The target is the pentacotripeptide-repeat region of a PRORP domain-containing protein from Selaginella moellendorffii.

Target sequence: MPQHSTVAYRALLSFFAKANRMHEAQYLFHNMPEWDLVSWNTLLLAYAQDGQGLRAVRLLNELSLVEMPDEISFVSILLVCNHLGNVMDACSNFCSVTNDYGLKRIIRHYSCMVDVFGRAGYLDLAEYLIDVMPFVPEPWIKV

Starting antibody Fv, numbered sequentially along each chain: VH: EVQLQESGPSLVKPSQTLSLTCSVTGDSVTSNAWSWIRKFPGNKLEYMGYIFPQGFTIYHPSLKSRISITRDTSKNQYYLQLNSVTTEDTATYYCASAKGDVWGAGTTVTVSS VL: DIVLTQSPATLSVTPGDSVSLSCRASQSIKKRLHWYQQKSHESPRLLIKYASILHSGIPSRFSGSGSGTDFTLSINSVETEDFGMYFCQQRKPKLFTFGGGTKLEIK

Folding the sequences together gives this model.
Amino acid sequence: MPQHSTVAYRALLSFFAKANRMHEAQYLFHNMPEWDLVSWNTLLLAYAQDGQGLRAVRLLNELSLVEMPDEISFVSILLVCNHLGNVMDACSNFCSVTNDYGLKRIIRHYSCMVDVFGRAGYLDLAEYLIDVMPFVPEPWIKV
Amino acid sequence: EVQLQESGPSLVKPSQTLSLTCSVTGDSVTSNAWSWIRKFPGNKLEYMGYIFPQGFTIYHPSLKSRISITRDTSKNQYYLQLNSVTTEDTATYYCASAKGDVWGAGTTVTVSS
Amino acid sequence: DIVLTQSPATLSVTPGDSVSLSCRASQSIKKRLHWYQQKSHESPRLLIKYASILHSGIPSRFSGSGSGTDFTLSINSVETEDFGMYFCQQRKPKLFTFGGGTKLEIK
């Protein structure tokens, strides 16, 4: 692509990820002129939706070695944990938002965790989280 | 505790290749991103490049034609190779984690005939 | 191509003074700035991450502030061990760059 826009890179990354062409996706990502969090989150979510959550977690870990994740990065992580059914990693990452990164939790962090607990059968924890979150629950969260 | 230790020659002749080793203890060389940074006379710092856990490398554009960062997982080491050195490559060379939280003690390399 | 300009180049102070060191970026880097200390014959030491996050083990007299292009490292009540060089580093992937440094020296 002779004129590489961020939009073109994101679209092509998503295409390769959905096609399970991981070598091309990784090559493209590493050859991008700059990395931004939107490009990260696009690729992470594409991997998670395509059932490649383990690769999504590894990619996020690599990029977090050289960049600070934002609130949306953590939404992507929690969605990946939910897809994998990995309750312990989800809890750890949910705590890290505030404890390790000094970020404020947003409502999507809570809704992701409610879904994690619900899918794993921890309904009491899901209800507890709805009760203590500092937000008005969305109608779909109510159990 | 993660520790980094540089080793290699202190004197290199112009046009030769500078080769440095960083020995990593307390962490796996494949579980972090590892970098080479140098400090010139006059206290100017330059981030030369780094290597990701999967082996991908990022290099400073001015060095890309002559730099190589590699690693050996069996020895738990990573390496700097800088080809065709000149006296302007005289500096103190540091290995460090890419996050910048762990640094080696540094090794001074003089390029002189 | 992000240039970091540190000022002043040298700052002479007496132990107990409070000081501020400036780092200015040629373009916005949001909060992507680290601060390092380097004493004579030592390697750099990470002080502040991402403009304002104090690194583990760093005394609370160090603090950082700023966003965008203008950043400040503050030392409340300078101690004798604080004298040395201070560098800012921008952290916008893919490649990081350093400022020219500020020398903090005893008056």

All structures and binding effects here are computed rather than measured, and may be mistaken.

In round 1, the H:P53Y variant is predicted to recognize the target more poorly than the starting design. (H: and L: mark the antibody's heavy and light chains; unprefixed residues are the target's.) H:Pro53, in CDR-H2, rests against the helical residues Glu62 and Leu65. The tyrosine variant cannot be placed reliably, perhaps because its ring does not fit there. The starting design remains the incumbent, the best so far.

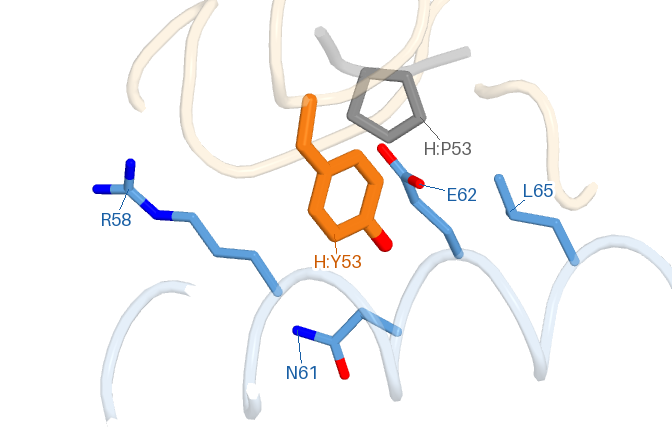
H:P53Y near Arg58, Asn61, Glu62 and Leu65, with the old side chain gray, the new one orange and target residues blue. Dashes in these pictures mark polar contacts in a single prediction; only those that persist from model to model count as bonds in the text.

Round 2 tests H:P53N/L:R91F, and computed affinity declines from the incumbent's. H:Asn53 hydrogen-bonds to the Arg58 backbone and, through its own backbone, to Glu62, but leaves Leu65. In CDR-L3, L:Phe91 lies against Leu65 and Val66, which the arginine only grazed. The antibody also repositions, gaining contacts elsewhere while CDR-H2 loses some with Val66 and Trp35. Those nonpolar losses may outweigh the gains.

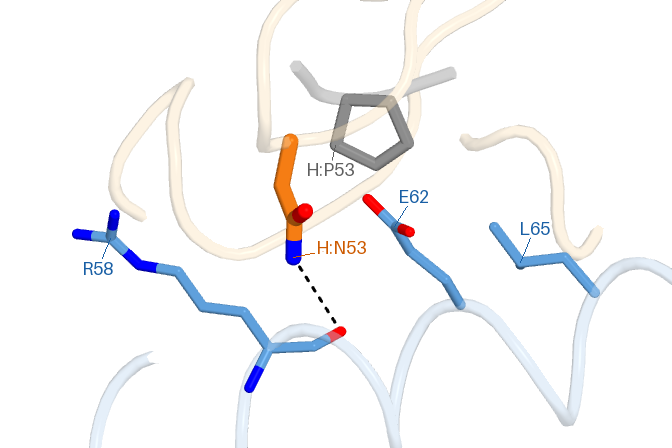
H:P53N beside Arg58, Glu62 and Leu65.

Where H:F56T/L:R91M/L:P93Y is made, in round 3, predicted affinity slips. The mutations remove the CDR-H2 ring that meets His30, the lightly engaged L:Arg91, and the CDR-L3 proline that meets Trp35 and Glu67. No dependable complex emerges, and the decline cannot be assigned to any one change.

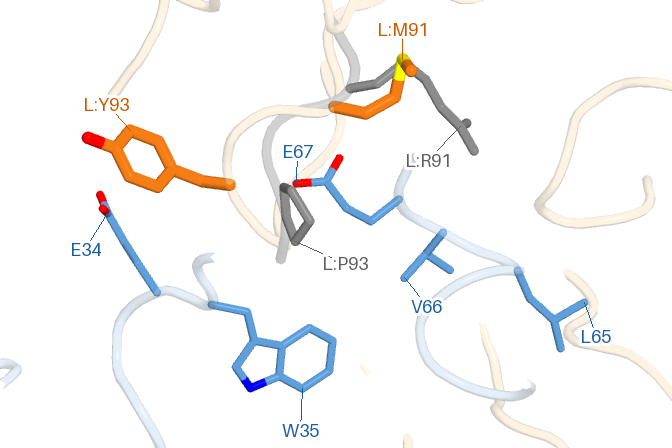
L:P93Y and L:R91M laid onto the earlier design's pose, near Glu34, Trp35, Leu65, Val66 and Glu67.

In the H:Q54S variant of round 4, modelled recognition is better. The original CDR-H2 glutamine lies against Glu62 and hydrogen-bonds to it. Serine bonds to Glu62 through both its hydroxyl and its backbone. The shorter side chain plausibly lets the loop cradle the carboxylate, with less flexibility to lose on binding. This variant becomes the incumbent.

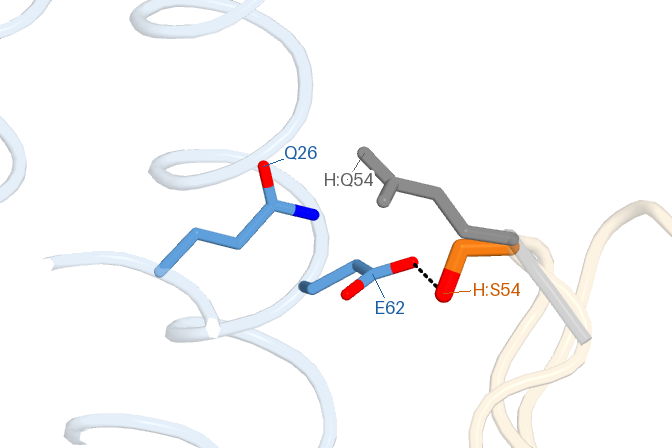
H:Q54S with Gln26 and Glu62.

Round 5 brings H:Y50W/L:R32G/L:K94T and a steep decline in predicted affinity. In the incumbent, H:Tyr50 of CDR-H2 touches Val66, and L:Arg32 of CDR-L1 forms a salt bridge with Glu67. L:Lys94 of CDR-L3 lies along Glu34 and Trp35 and hydrogen-bonds to the backbones of His30 and Met32, a reach threonine lacks. The variant has no trustworthy binding orientation, and any of the mutations could contribute.

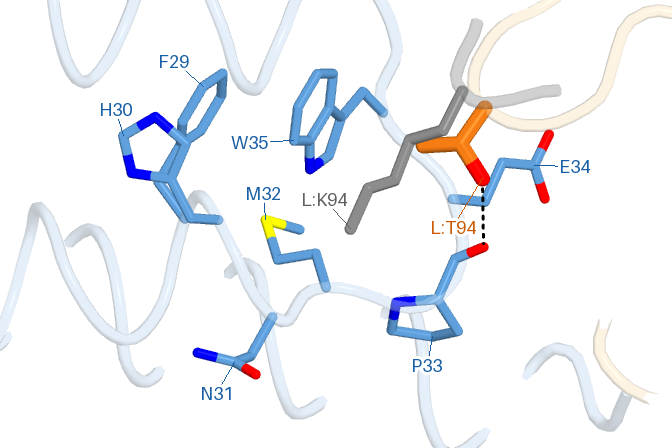
L:K94T beside the target segment from Phe29 to Trp35.

With H:F52N, in round 6, computed affinity slips. The CDR-H2 phenylalanine spans Trp35, Glu62 and Val66, whereas asparagine keeps only Glu62, to which it hydrogen-bonds. The antibody settles differently, making some new contacts but losing the H:Ser54 backbone bond and the contact of H:Pro53 with Leu65. A polar bond appears to be a poor exchange for a ring covering hydrophobic surface.

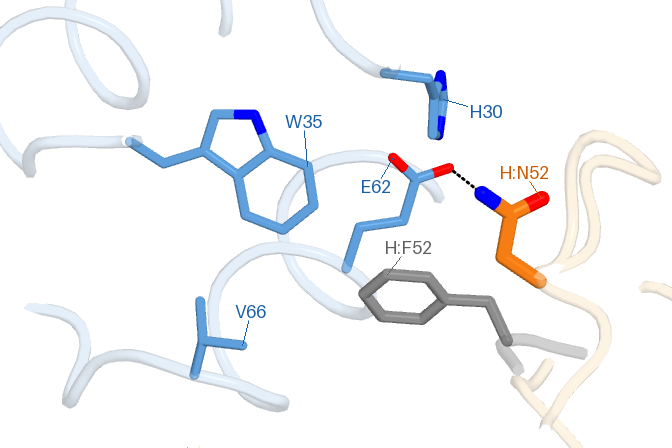
H:F52N among His30, Trp35, Glu62 and Val66.

In round 7, the L:P93K variant is expected to recognize the target less well. The proline's contacts with Trp35, Val66 and Glu67 give way to a salt bridge with Glu34, and L:Ile53 picks up Met68. Glu34 already pairs with L:Lys92 in the incumbent, so another lysine may add little while crowding positive charge into CDR-L3.

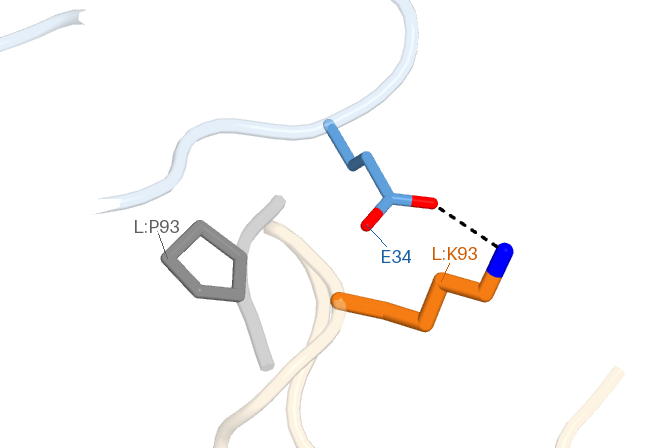
L:P93K and Glu34, with the old binder laid onto the new pose.

Round 8 combines H:A98L/H:K99R/L:R32Q, and predicted affinity improves on the incumbent's. In CDR-H3, H:Ala98 only brushed Leu65, but leucine reaches both Leu65 and Val66. H:Arg99 keeps the lysine's contact with Leu65 and adds a hydrogen bond to Ser64. L:Gln32 replaces the Glu67 salt bridge with a hydrogen bond, and H:Tyr50 loses Val66. Fuller burial of the hydrophobic pair is a reasonable explanation, though no mutation is isolated. All three are carried forward.

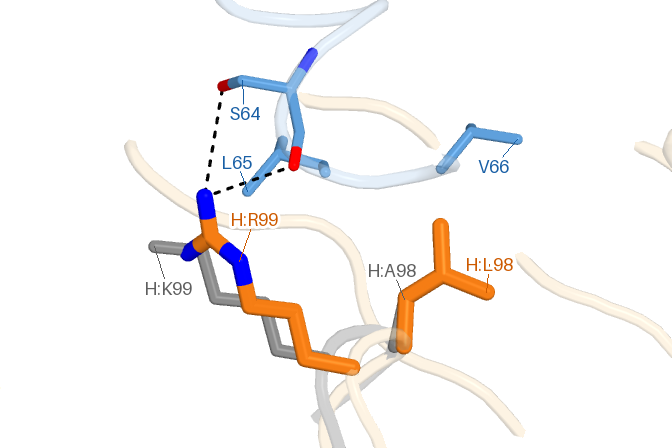
H:K99R and H:A98L with Ser64, Leu65 and Val66.

Where H:R99E/L:K92F/L:K94R is made, in round 9, modelled affinity falls sharply. H:Glu99 still meets Leu65 but has no bond to Ser64. L:Phe92 gives up the Glu34 salt bridge and only skims Glu67. L:Arg94 retains the backbone bonds and Trp35 but loses Glu34, while L:Pro93 parts from Trp35 and Val66. Shedding positive charge against a site rich in glutamate probably contributes.

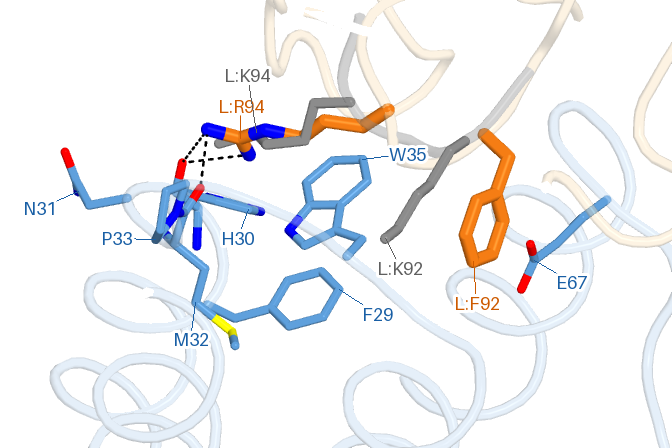
L:K94R and L:K92F near His30, Met32, Trp35 and Glu67.

In round 10, the H:I58V/L:Y50F/L:R91L variant shows poorer predicted recognition. H:Val58, in CDR-H2, still touches Trp35, and L:Phe50, in CDR-L2, meets Glu67 and Met68 as the tyrosine did. L:Leu91 grazes Val66, where arginine grazed Leu65 as well. These small contact changes do not explain the decline.

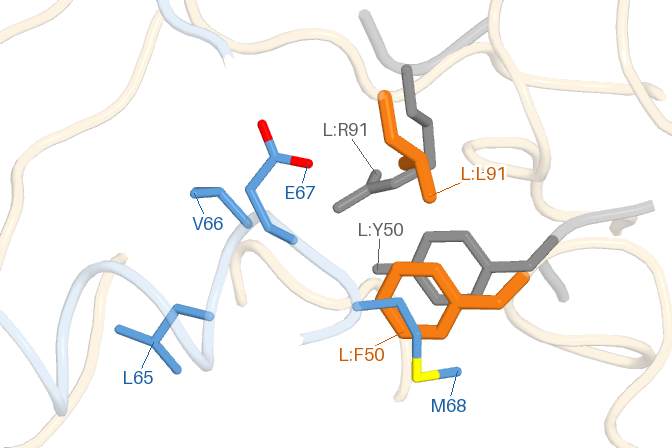
L:Y50F and L:R91L near Leu65, Val66, Glu67 and Met68.

Round 11 tries H:P53A, and computed affinity declines. Alanine loses Leu65 and scarcely reaches Glu62. Since a smaller, a larger and a polar replacement have all fared worse, proline probably offers a particular combination of snug fit and backbone restraint in CDR-H2.

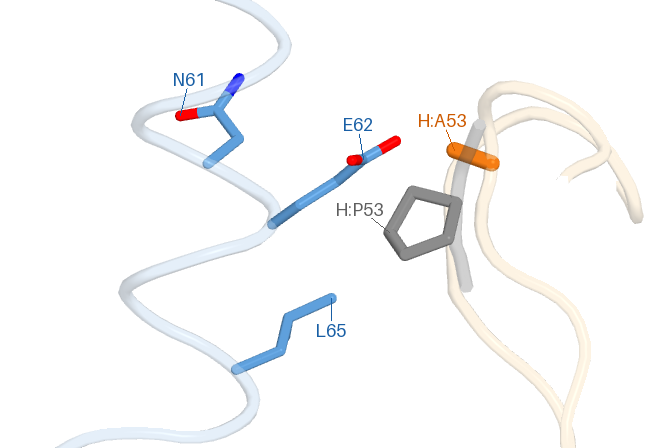
H:P53A near Asn61, Glu62 and Leu65.

With H:Y50M/L:K94A, in round 12, predicted affinity drops steeply. H:Tyr50 has only a glancing contact with Trp35 in the incumbent, whereas L:Lys94 is closely engaged from His30 to Trp35, and alanine has no side-chain donor to replace it. The variant's placement is uncertain. The lysine seems the likelier loss, although the tyrosine could matter structurally.

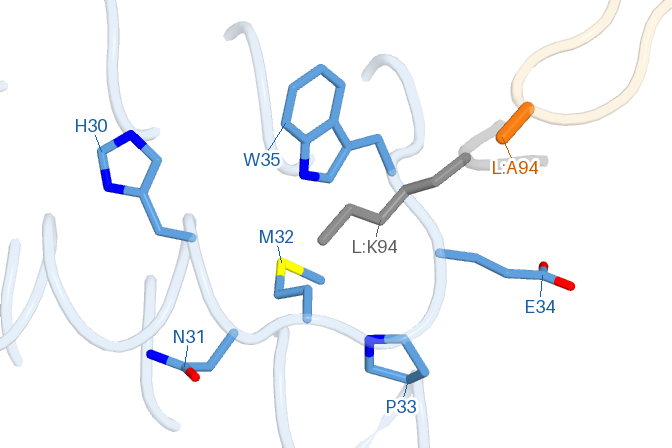
L:K94A beside the target segment from His30 to Trp35.

In round 13, the H:P53D/L:K94M variant is predicted to recognize the target far more poorly. Aspartate puts a negative charge where proline met Glu62 and Leu65. Methionine approaches lysine's length but lacks the ammonium group that bonds to the His30 and Met32 backbones. Either could be costly, and without a reliable complex the explanation stays tentative.

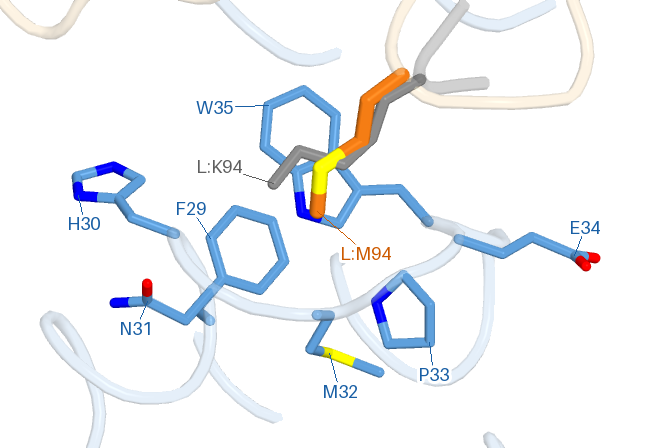
L:K94M beside the target segment from Phe29 to Trp35.

Round 14 tests H:A33G/L:Y50S, and modelled affinity improves. In CDR-H1, glycine brushes Leu65 much as alanine did. L:Ser50 gives up the tyrosine's contact with Glu67 and keeps only a faint one with Met68. The contacts do not account for the gain, but they suggest that this ring is dispensable. Both mutations enter the incumbent.

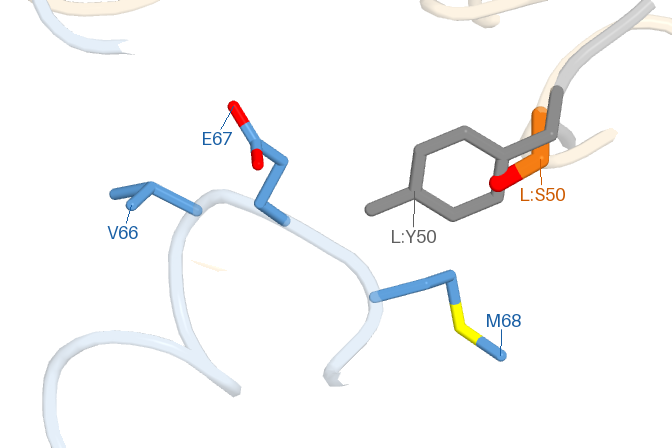
L:Y50S near Val66, Glu67 and Met68.

Where H:R99K/L:P93S is made, in round 15, predicted affinity is essentially preserved. H:Lys99 keeps Leu65 but loses the arginine's bonds to the Ser64 side chain and backbone. L:Ser93 makes no lasting contact where proline met Trp35 and Val66, while L:Gln32 comes to rest against Glu67. Neither replaced residue appears essential, though compensation is possible. The incumbent stands.

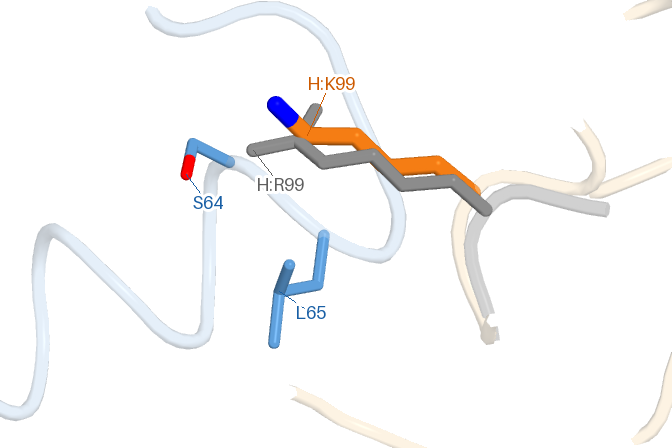
H:R99K with Ser64 and Leu65.

The best design overall is that of round 14, carrying H:A33G/H:Q54S/H:A98L/H:K99R/L:R32Q/L:Y50S. It is predicted to bind far better than the starting antibody, and its interface is modelled with confidence.

Final sequence: VH: EVQLQESGPSLVKPSQTLSLTCSVTGDSVTSNGWSWIRKFPGNKLEYMGYIFPSGFTIYHPSLKSRISITRDTSKNQYYLQLNSVTTEDTATYYCASLRGDVWGAGTTVTVSS VL: DIVLTQSPATLSVTPGDSVSLSCRASQSIKKQLHWYQQKSHESPRLLIKSASILHSGIPSRFSGSGSGTDFTLSINSVETEDFGMYFCQQRKPKLFTFGGGTKLEIK

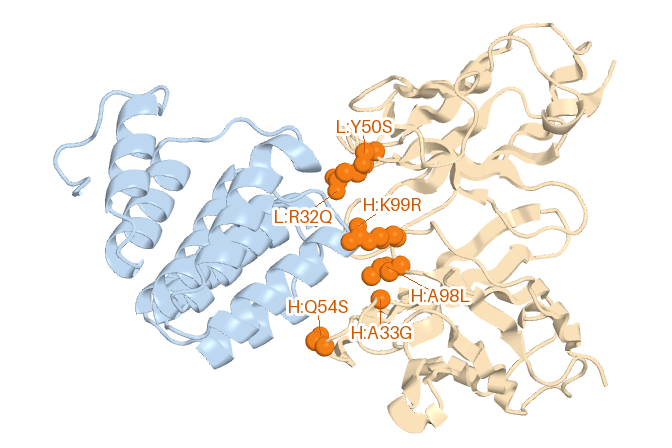
The whole final complex, with the target pale blue, the binder pale orange and side chains that differ from the start as orange spheres.

Against this target, the predictions favor a hydrophobic center with well-placed hydrogen-bond donors around it. Leu65, Val66 and Trp35 call for nonpolar cover: an aromatic ring at H:Phe52, the compact H:Pro53 and an aliphatic side chain such as H:Leu98, supported by H:Tyr50, H:Phe56, H:Ile58 and L:Phe96. Glu62 is well served by the small H:Ser54. The evidence for these choices is most direct at H:Phe52, H:Pro53 and H:Ser54, each tested alone.

Around that center, the predictions favor keeping L:Lys94 for the His30 and Met32 backbones and L:Lys92 for Glu34. Every variant replacing either is computed to bind far worse, although each carries other mutations. The same caveat applies to the milder declines on replacing L:Arg91, which bonds to the Leu65 backbone in the final design. At H:99, either arginine or lysine appears suitable. L:93 can accommodate serine, and neither a salt bridge from L:32 nor a ring at L:50 seems necessary.

The changes to avoid are replacing H:Pro53, trading the H:Phe52 ring for a small polar group, adding lysine at L:93, and introducing acidic residues while removing basic ones. Several variants that gain a hydrogen bond or salt bridge still lose predicted affinity, so each new contact must be weighed against what it displaces.